Substitutions in a nanobody against a DUF4258 domain-containing protein

Target, a DUF4258 domain-containing protein from the DPANN group: MRIIITNHANERMRLYNISKAQVFEAINTPDNVILGHSGRKIAQKRINSHILRIIIEERYGITKVITVYKAGSDRYEV

Starting nanobody (both chains are numbered sequentially): EVQLVESGGGLVQPGGSLTLSCAASGSISSNSNMAWYRQAPGKKRELVAGIWSDGMAIYADSVKGRFTISRDNAKNSVYLQMNSLRAEDTAVYYCAVKDISQLGRYHWGQGTLVTVSS

The predicted pose of the binder on its target:
Amino acid sequence: MRIIITNHANERMRLYNISKAQVFEAINTPDNVILGHSGRKIAQKRINSHILRIIIEERYGITKVITVYKAGSDRYEV
Amino acid sequence: EVQLVESGGGLVQPGGSLTLSCAASGSISSNSNMAWYRQAPGKKRELVAGIWSDGMAIYADSVKGRFTISRDNAKNSVYLQMNSLRAEDTAVYYCAVKDISQLGRYHWGQGTLVTVSS
């Protein structure tokens, strides 16, 4: 599996203090994976009172990290 | 089935160095992601370093600049070079491998103890 992190995702990681290690762990050991359309998935990993969300596309043996962010865990009720 | 054997742990003084090795028995595809984790007493297991199947390495902030992960696909092995060791690095270190064909789970070794003490 080849990994590509977009310039946008890298900028978001810098701005929100999200490490490459956190992205690696969320992709390889997610707590949950939400399937989207157009080949997109959301990998979710809990970090204390927050959830790390990684938006990825998987095509042709390549995993592309589109964007990342942290969200409060109470935003995922229901 | 893949079995993982860690080696290289031991007792070392602060500021010292160790190299951990992990050899996989059985077949590991070149599409595996590999990692080193550690667990100190009373703490949860934490990622130390990871290496993607294409060789790109990532590190926990606590070890950046001191530790280096590498892999040798021909030997089905992953390594962790640990330099400038500190007491806080004392832990059992675990090798982990995930074949990208397997959903969501690492294979884990039994661990090797690293003790950093005067």
């Amino acid at each position: 599996m080849r990994i590509i992190i977009t310039n946008h995702a890298n900028e978001r990681m810098r701005l929100y203090n999200i490490s490459k290690a956190q992205v690696f762990e969320a992709i390889n050991t997610p707590d949950n994976v939400i399937l989207g359309h157009s080949g997109r998935k959301i990998a979710q990993k809990r970090i204390n009172s927050h959830i790390l969300r990684i938006i990825i596309e998987e095509r042709y043996g390549i995993t592309k990290v589109i964007t990342v962010y942290k969200a409060g865990s109470d935003r995922y009720e229901v | 089935e893949v079995q993982l054997v860690e080696s290289g742990g031991g007792l070392v003084q602060p500021g010292g160095s160790l190299t951990l090795s992990c050899a996989a028995s059985g077949s590991i595809s070149s599409n595996s992601n590999m990692a080193w984790y550690r667990q100190a007493p009373g703490k949860k297991r934490e990622l130390v370093a990871g290496i993607w199947s294409d060789g790109m390495a990532i590190y926990a902030d606590s070890v950046k600049g001191r530790f280096t992960i590498s892999r040798d696909n021909a030997k089905n092995s992953v390594y962790l070079q640990m330099n400038s060791l500190r007491a806080e690095d004392t832990a059992v270190y675990y090798c982990a491998v995930k074949d990208i064909s397997q959903l969501g789970r690492y294979h884990w070794g039994q661990g090797t103890l690293v003790t950093v003490s005067s």

All structures and outcomes here are computational predictions, not measurements.

1. Might the G104S/Y106Q design be expected to bind more poorly than the starting nanobody, our first reference? Prediction: Yes, poorer binding is expected. In the reference's CDR3, Y106 rests against target T29 and G104 grazes target N28. The variant cannot be placed reliably on the target. Losing either the aromatic ring or glycine's flexibility could be responsible, and neither substitution is kept.

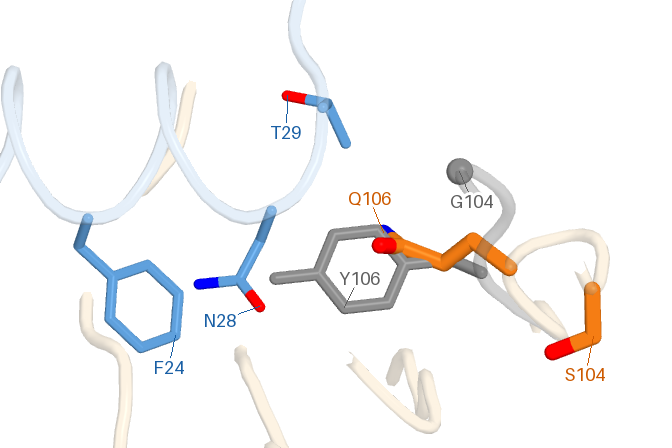
Y106Q and G104S beside target F24, N28 and T29, with old side chains in gray, new ones in orange and target residues in blue. Only one of the repeated predictions is pictured each time, with dashes for its possible hydrogen bonds; a bond that most other predictions lack is treated as absent in the text.

2. True or false: the I58V/Q102I design should bind less tightly than the reference. Prediction: False; it should bind more tightly. In CDR3, Q102 has no steady partner, whereas I102 nestles among target I27, V33, K41, I56 and E58, and its backbone hydrogen-bonds to that glutamate. In CDR2, V58 retains isoleucine's contacts with target K20, A21 and F24. Elsewhere, binder N33 and L47 gain target F24 and binder L103 gains target V33, while binder W52 and I100 ease off target M1. Filling a largely nonpolar patch with I102 is a plausible explanation, though the pair is not separated. This design becomes the reference.

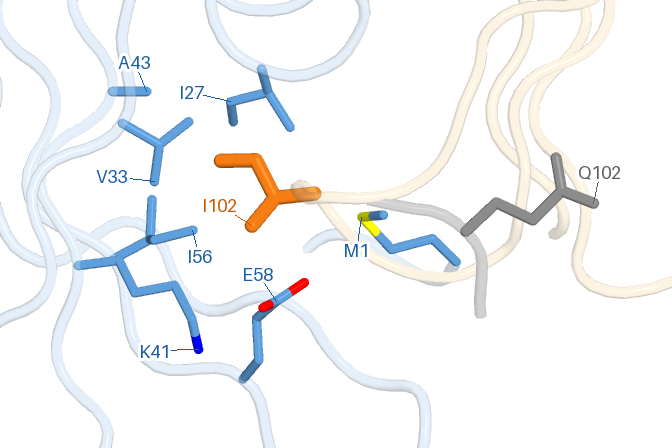
Q102I among target I27, V33, K41, I56 and E58.

3. Would you classify S53G as affinity-enhancing, affinity-reducing or neutral? Prediction: Affinity-enhancing. S53 in CDR2 touches target M1 and hydrogen-bonds to the backbone of target M1 and R2. Glycine instead makes a backbone-to-backbone hydrogen bond with M1. It may let the two main chains meet more comfortably, although the contacts alone do not explain the gain. S53G is carried forward.

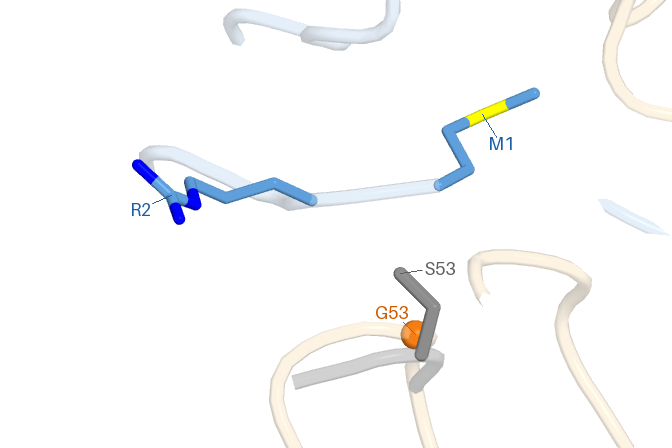
S53G beside target M1 and R2.

4. What does W52V/D54M do to the modelled strength of the complex? Prediction: Weakens it greatly. In the reference's CDR2, W52 spans target I3, F24 and I27, while D54 lies against target R2. No dependable arrangement emerges for the variant. Valine is probably too small to cover the hydrophobic surface beneath tryptophan, though losing aspartate's charge beside an arginine may also matter. The reference stands.

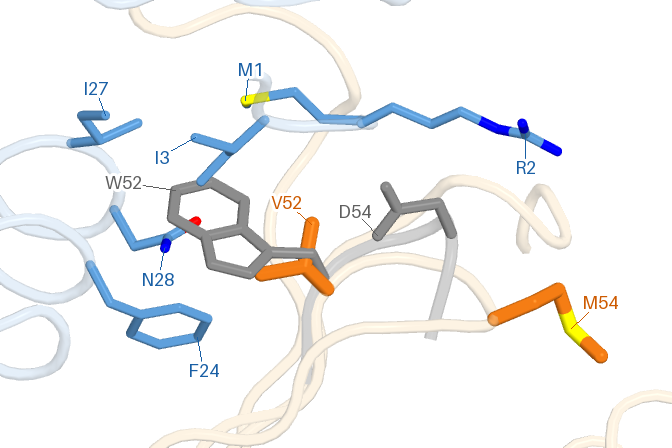
W52V and D54M near target R2, I3, F24 and I27.

5. How does the I51F/K98S design compare with the reference in expected affinity? Prediction: It falls far short. K98 in CDR3 lies along target N28 and hydrogen-bonds to its backbone, whereas I51 in CDR2 only brushes target F24. The variant's position on the target is uncertain. Serine presumably cannot match lysine's reach, but phenylalanine could also disturb CDR2. Both substitutions are dropped.

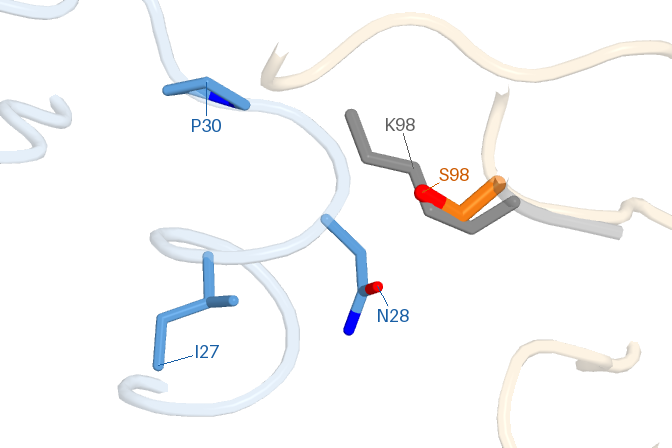
K98S near target I27, N28 and P30.

6. Might I51P be expected to make binding poorer? Prediction: Yes, poorer binding is expected. The nanobody docks differently, and the faint contact of I51 with target F24 gives way to a hydrogen bond between the P51 backbone and target Y60. Proline restricts the main chain and lacks an amide hydrogen, so it may distort CDR2 next to binder W52. The reference keeps I51.

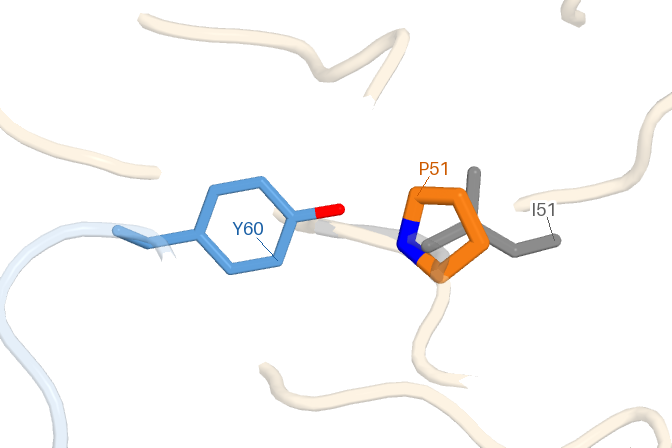
I51P with target Y60.

7. True or false: the I100G design should bind less tightly than the reference. Prediction: False; tighter binding is expected. This CDR3 position only skims target M1 and E58 with either residue, and glycine adds a faint contact with target T63. Nearby, however, binder I102 now reaches target A43. A more flexible loop may help that isoleucine settle. I100G joins the reference.

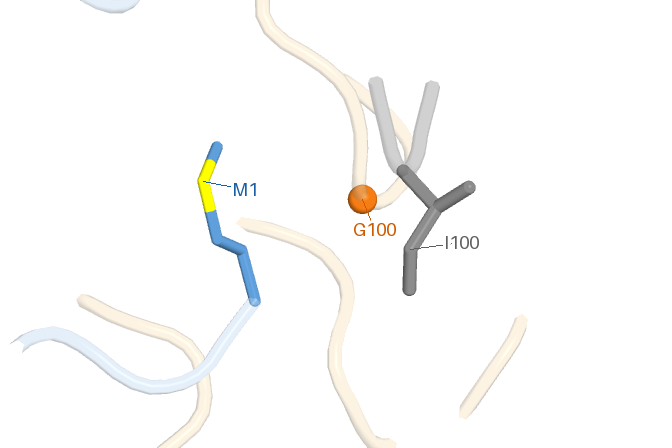
I100G beside target M1.

8. Is N31V/G100E likely to be affinity-enhancing, affinity-reducing or neutral? Prediction: Strongly affinity-reducing. In the reference, N31 in CDR1 shares a main-chain hydrogen bond with target M1, and binder G100 sits near target M1, E58 and T63. The variant has no reliable docking. The new glutamate might crowd CDR3 or repel target E58, and branched valine might shift the CDR1 backbone. Neither is kept.

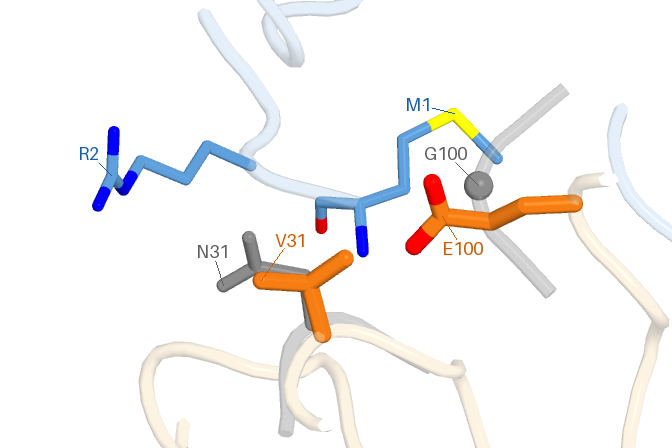
G100E and N31V near target M1 and R2.

9. What does Y106V do to the computed strength of the complex? Prediction: Strengthens it. Binder Y106 leans on target N28 and T29, while valine touches only T29. Meanwhile, framework W108 reaches target T29, binder N33 hydrogen-bonds to the backbone of target M1, and binder K98 meets that methionine too. Binder I102 loses target A43. The compact side chain seems to let other residues move in, and this design becomes the reference.

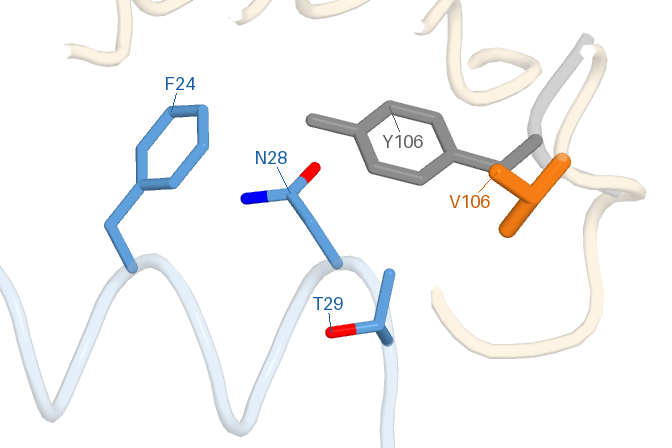
Y106V near target F24, N28 and T29.

10. Where would you place G50L/L103T relative to the reference in affinity? Prediction: It falls well below the reference. G50 in CDR2 is just within reach of target F24. Leucine there presses on target N28, and binder N33 loses its contacts with target F24 and N28, including the hydrogen bond to N28. In CDR3, L103 covers target V33 and K41, but the shorter, more polar threonine scarcely reaches V33. Crowding at one site and lost cover at the other could both contribute. The reference is unchanged.

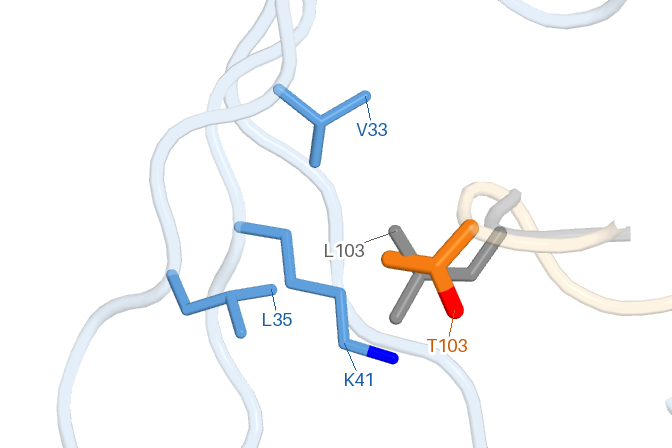
L103T near target V33, L35 and K41.

11. Might the N33G/G50E design be expected to bind more poorly? Prediction: Yes, much more poorly. N33 in CDR1 touches target M1, F24 and N28, hydrogen-bonding to N28 and the M1 backbone. The variant yields no trustworthy complex. Glycine removes that well-connected side chain, while glutamate at binder position 50 would put bulk and charge near the ring of target F24. Either could be costly, and both are set aside.

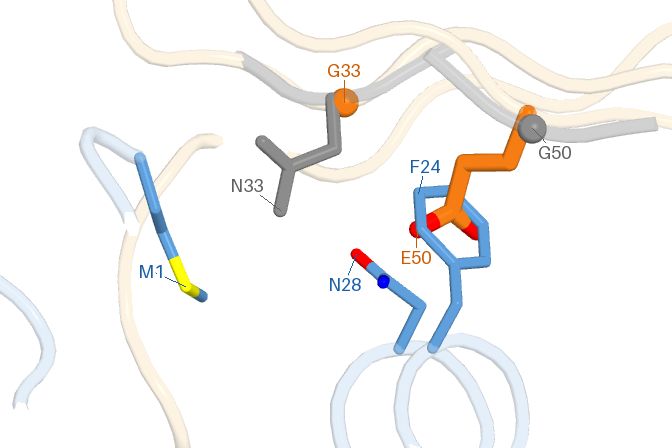
N33G and G50E near target M1, F24 and N28.

12. True or false: the I102R/V106Q design should bind less tightly than the reference. Prediction: True, far less tightly. Binder I102 occupies the patch around target I27, V33 and I56, and binder V106 rests on target T29. The new contacts cannot be assigned with confidence. Arginine seems ill suited to a nonpolar patch bordered by target K41, even with target E58 nearby, though glutamine may share the blame. The reference stands.

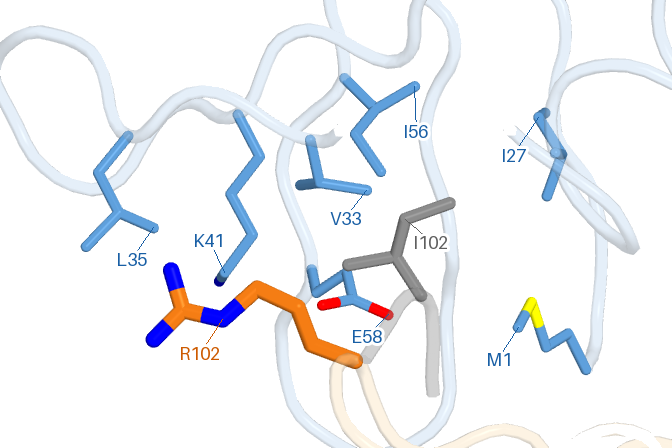
I102R among target I27, V33, K41, I56 and E58.

13. Would you classify G53Y/Y59V as affinity-enhancing, affinity-reducing or neutral? Prediction: Neutral. In CDR2, tyrosine at 53 trades glycine's backbone hydrogen bond with target M1 for packing against the same residue. Binder position 59 makes only glancing contact with target A21, before and after. Position 53 evidently has room for a ring, whose packing may offset the lost bond. The reference retains G53 and Y59.

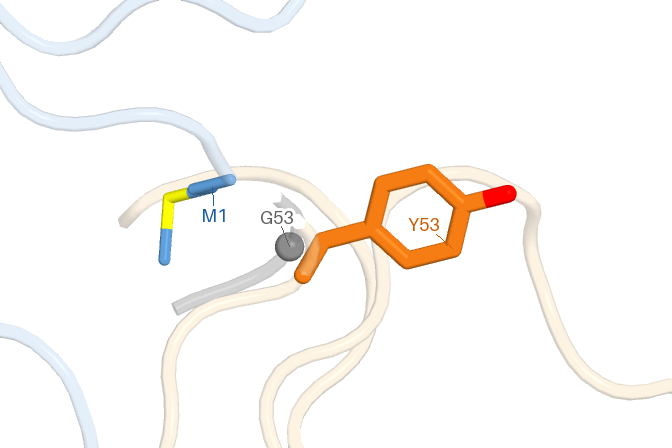
G53Y beside target M1.

14. What does K98I do to the modelled strength of the complex? Prediction: Weakens it sharply. Binder K98 lies against target M1 and N28, and with isoleucine there the nanobody finds no convincing placement. This lone substitution ties the loss to position 98. Together with the K98S design, it suggests that lysine's long, flexible chain or charged tip is needed. K98 stays.

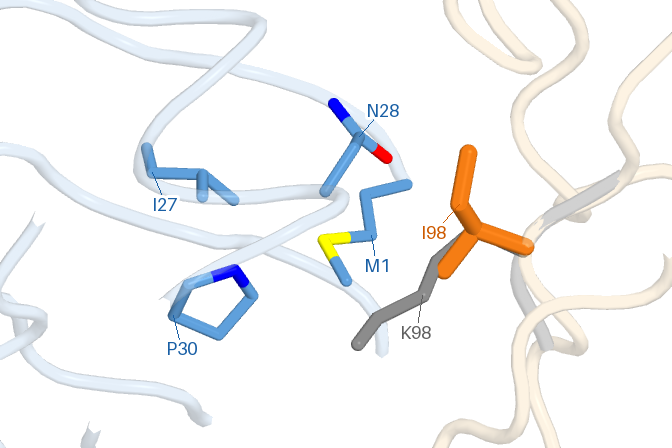
K98I near target M1, I27, N28 and P30.

15. How does the S32W design compare with the reference in expected affinity? Prediction: It matches the reference closely. Serine and tryptophan alike only graze target M1 from this CDR1 position, so the large ring probably points away from the interface. Binder M56 loses target I3 and binder K98 loses target M1, with little net effect. S32W is not carried forward.

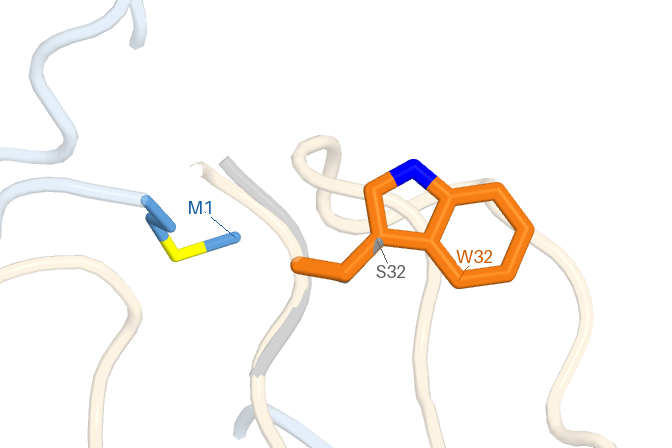
S32W beside target M1.

16. Might G50Y/I102M be expected to make binding poorer? Prediction: Yes, far poorer binding is expected. The reference has no side chain at binder position 50, near target F24, and fits I102 against target I27, V33 and I56. The variant's docking is unresolved. Tyrosine may simply not fit, and methionine, although hydrophobic, lacks isoleucine's branched shape. Their effects cannot be separated, and neither is kept.

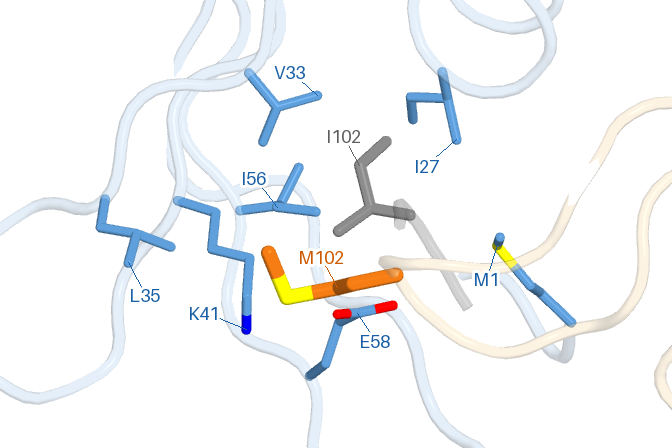
I102M among target I27, V33, K41, I56 and E58.

17. True or false: the N33D/I102S design should bind less tightly than the reference. Prediction: True, by a wide margin. No reliable structure shows where the new side chains go. Aspartate lacks the amide with which binder N33 can donate hydrogen bonds to target N28 and the M1 backbone, and serine offers little to the nonpolar patch around target I27 and I56. Both changes plausibly hurt, and the reference holds.

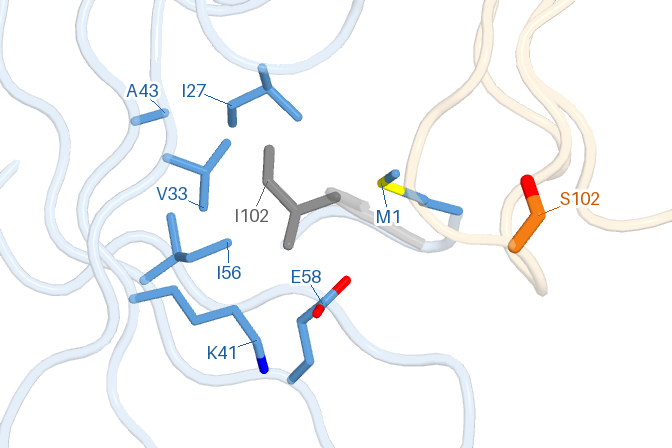
I102S among target I27, V33, K41, I56 and E58.

18. Is G50V/W52F likely to be affinity-enhancing, affinity-reducing or neutral? Prediction: Strongly affinity-reducing. Binder F52 keeps tryptophan's contacts with target M1, I3 and F24 but misses I27, and binder position 50 now brushes target N28 instead of F24. Binder N33 and A35 come away from target F24, and N33 no longer packs against target N28. New hydrogen bonds from binder Y37 and L47 to target N28 and E25, and a contact between binder M56 and target F24, do not compensate. Valine may act as a wedge while the smaller ring covers less surface. Both are dropped.

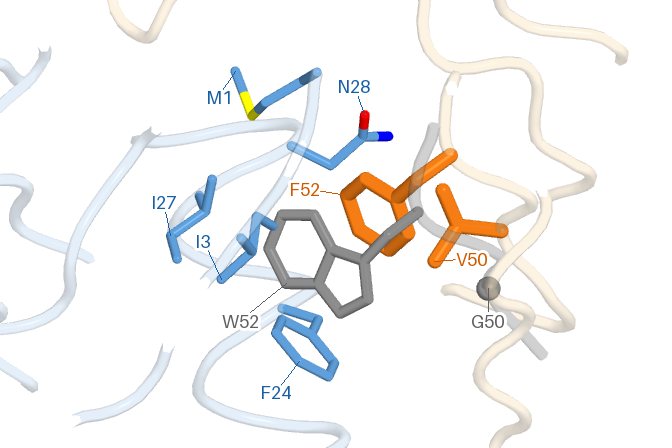
W52F and G50V near target M1, I3, F24, I27 and N28.

19. What does I51N/D54G do to the computed strength of the complex? Prediction: Strengthens it. In CDR2, N51 stays as marginal to target F24 as isoleucine is, and G54 gives up most of aspartate's contact with target R2. The gains appear elsewhere: binder N31 meets target M1 and hydrogen-bonds to the backbone of target R2, and framework Y37 hydrogen-bonds to target N28, although binder N33 packs less against it. One or both substitutions may let the loops settle against the target's N-terminus. Both are kept.

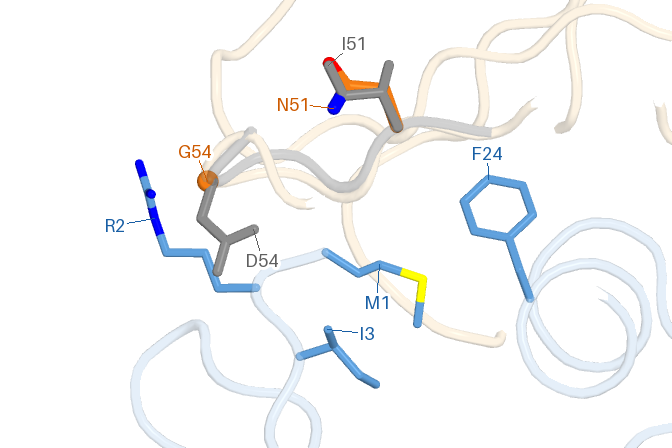
D54G and I51N near target M1, R2, I3 and F24.

Design 19 is the best overall, carrying I51N, S53G, D54G, I58V, I100G, Q102I and Y106V. It is predicted to bind far better than the starting nanobody, with a confidently modelled interface.

Its sequence: EVQLVESGGGLVQPGGSLTLSCAASGSISSNSNMAWYRQAPGKKRELVAGNWGGGMAVYADSVKGRFTISRDNAKNSVYLQMNSLRAEDTAVYYCAVKDGSILGRVHWGQGTLVTVSS

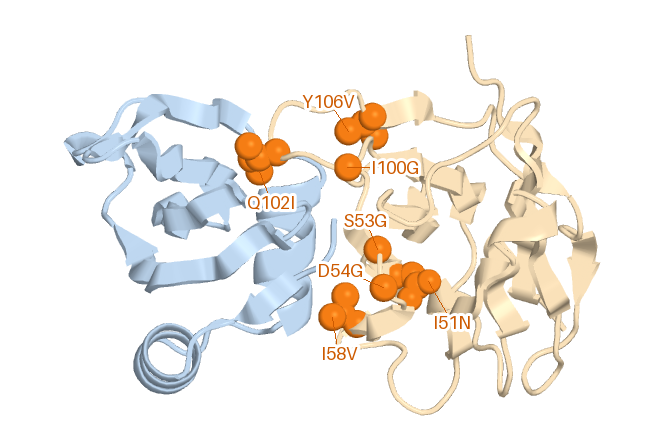
The whole final complex, with the target in pale blue, the binder in pale orange and side chains that differ from the start as orange spheres.

The predictions favor a binder that covers two hydrophobic areas of this target. Binder W52 spreads a broad ring over target M1, I3, F24 and I27, with binder A35, L47 and V58 also gathered around F24. Binder I102 puts a branched nonpolar side chain against target I27, V33 and I56, helped by binder L103. Hydrogen bonds complete the fit: binder N31, N33 and G53 hold the target's N-terminal backbone, while binder N33, Y37 and the long K98 engage target N28. Compact V106 and framework W108 cover target T29.

The predictions also favor glycine at binder positions 50 and 100, and tolerate bulk at 32 and 53. They argue most directly against proline at 51 and isoleucine in place of K98. Every design that adds a side chain at 50 or replaces N33, W52 or I102 also fares far worse, so those changes are best avoided, although each is seen only alongside another substitution.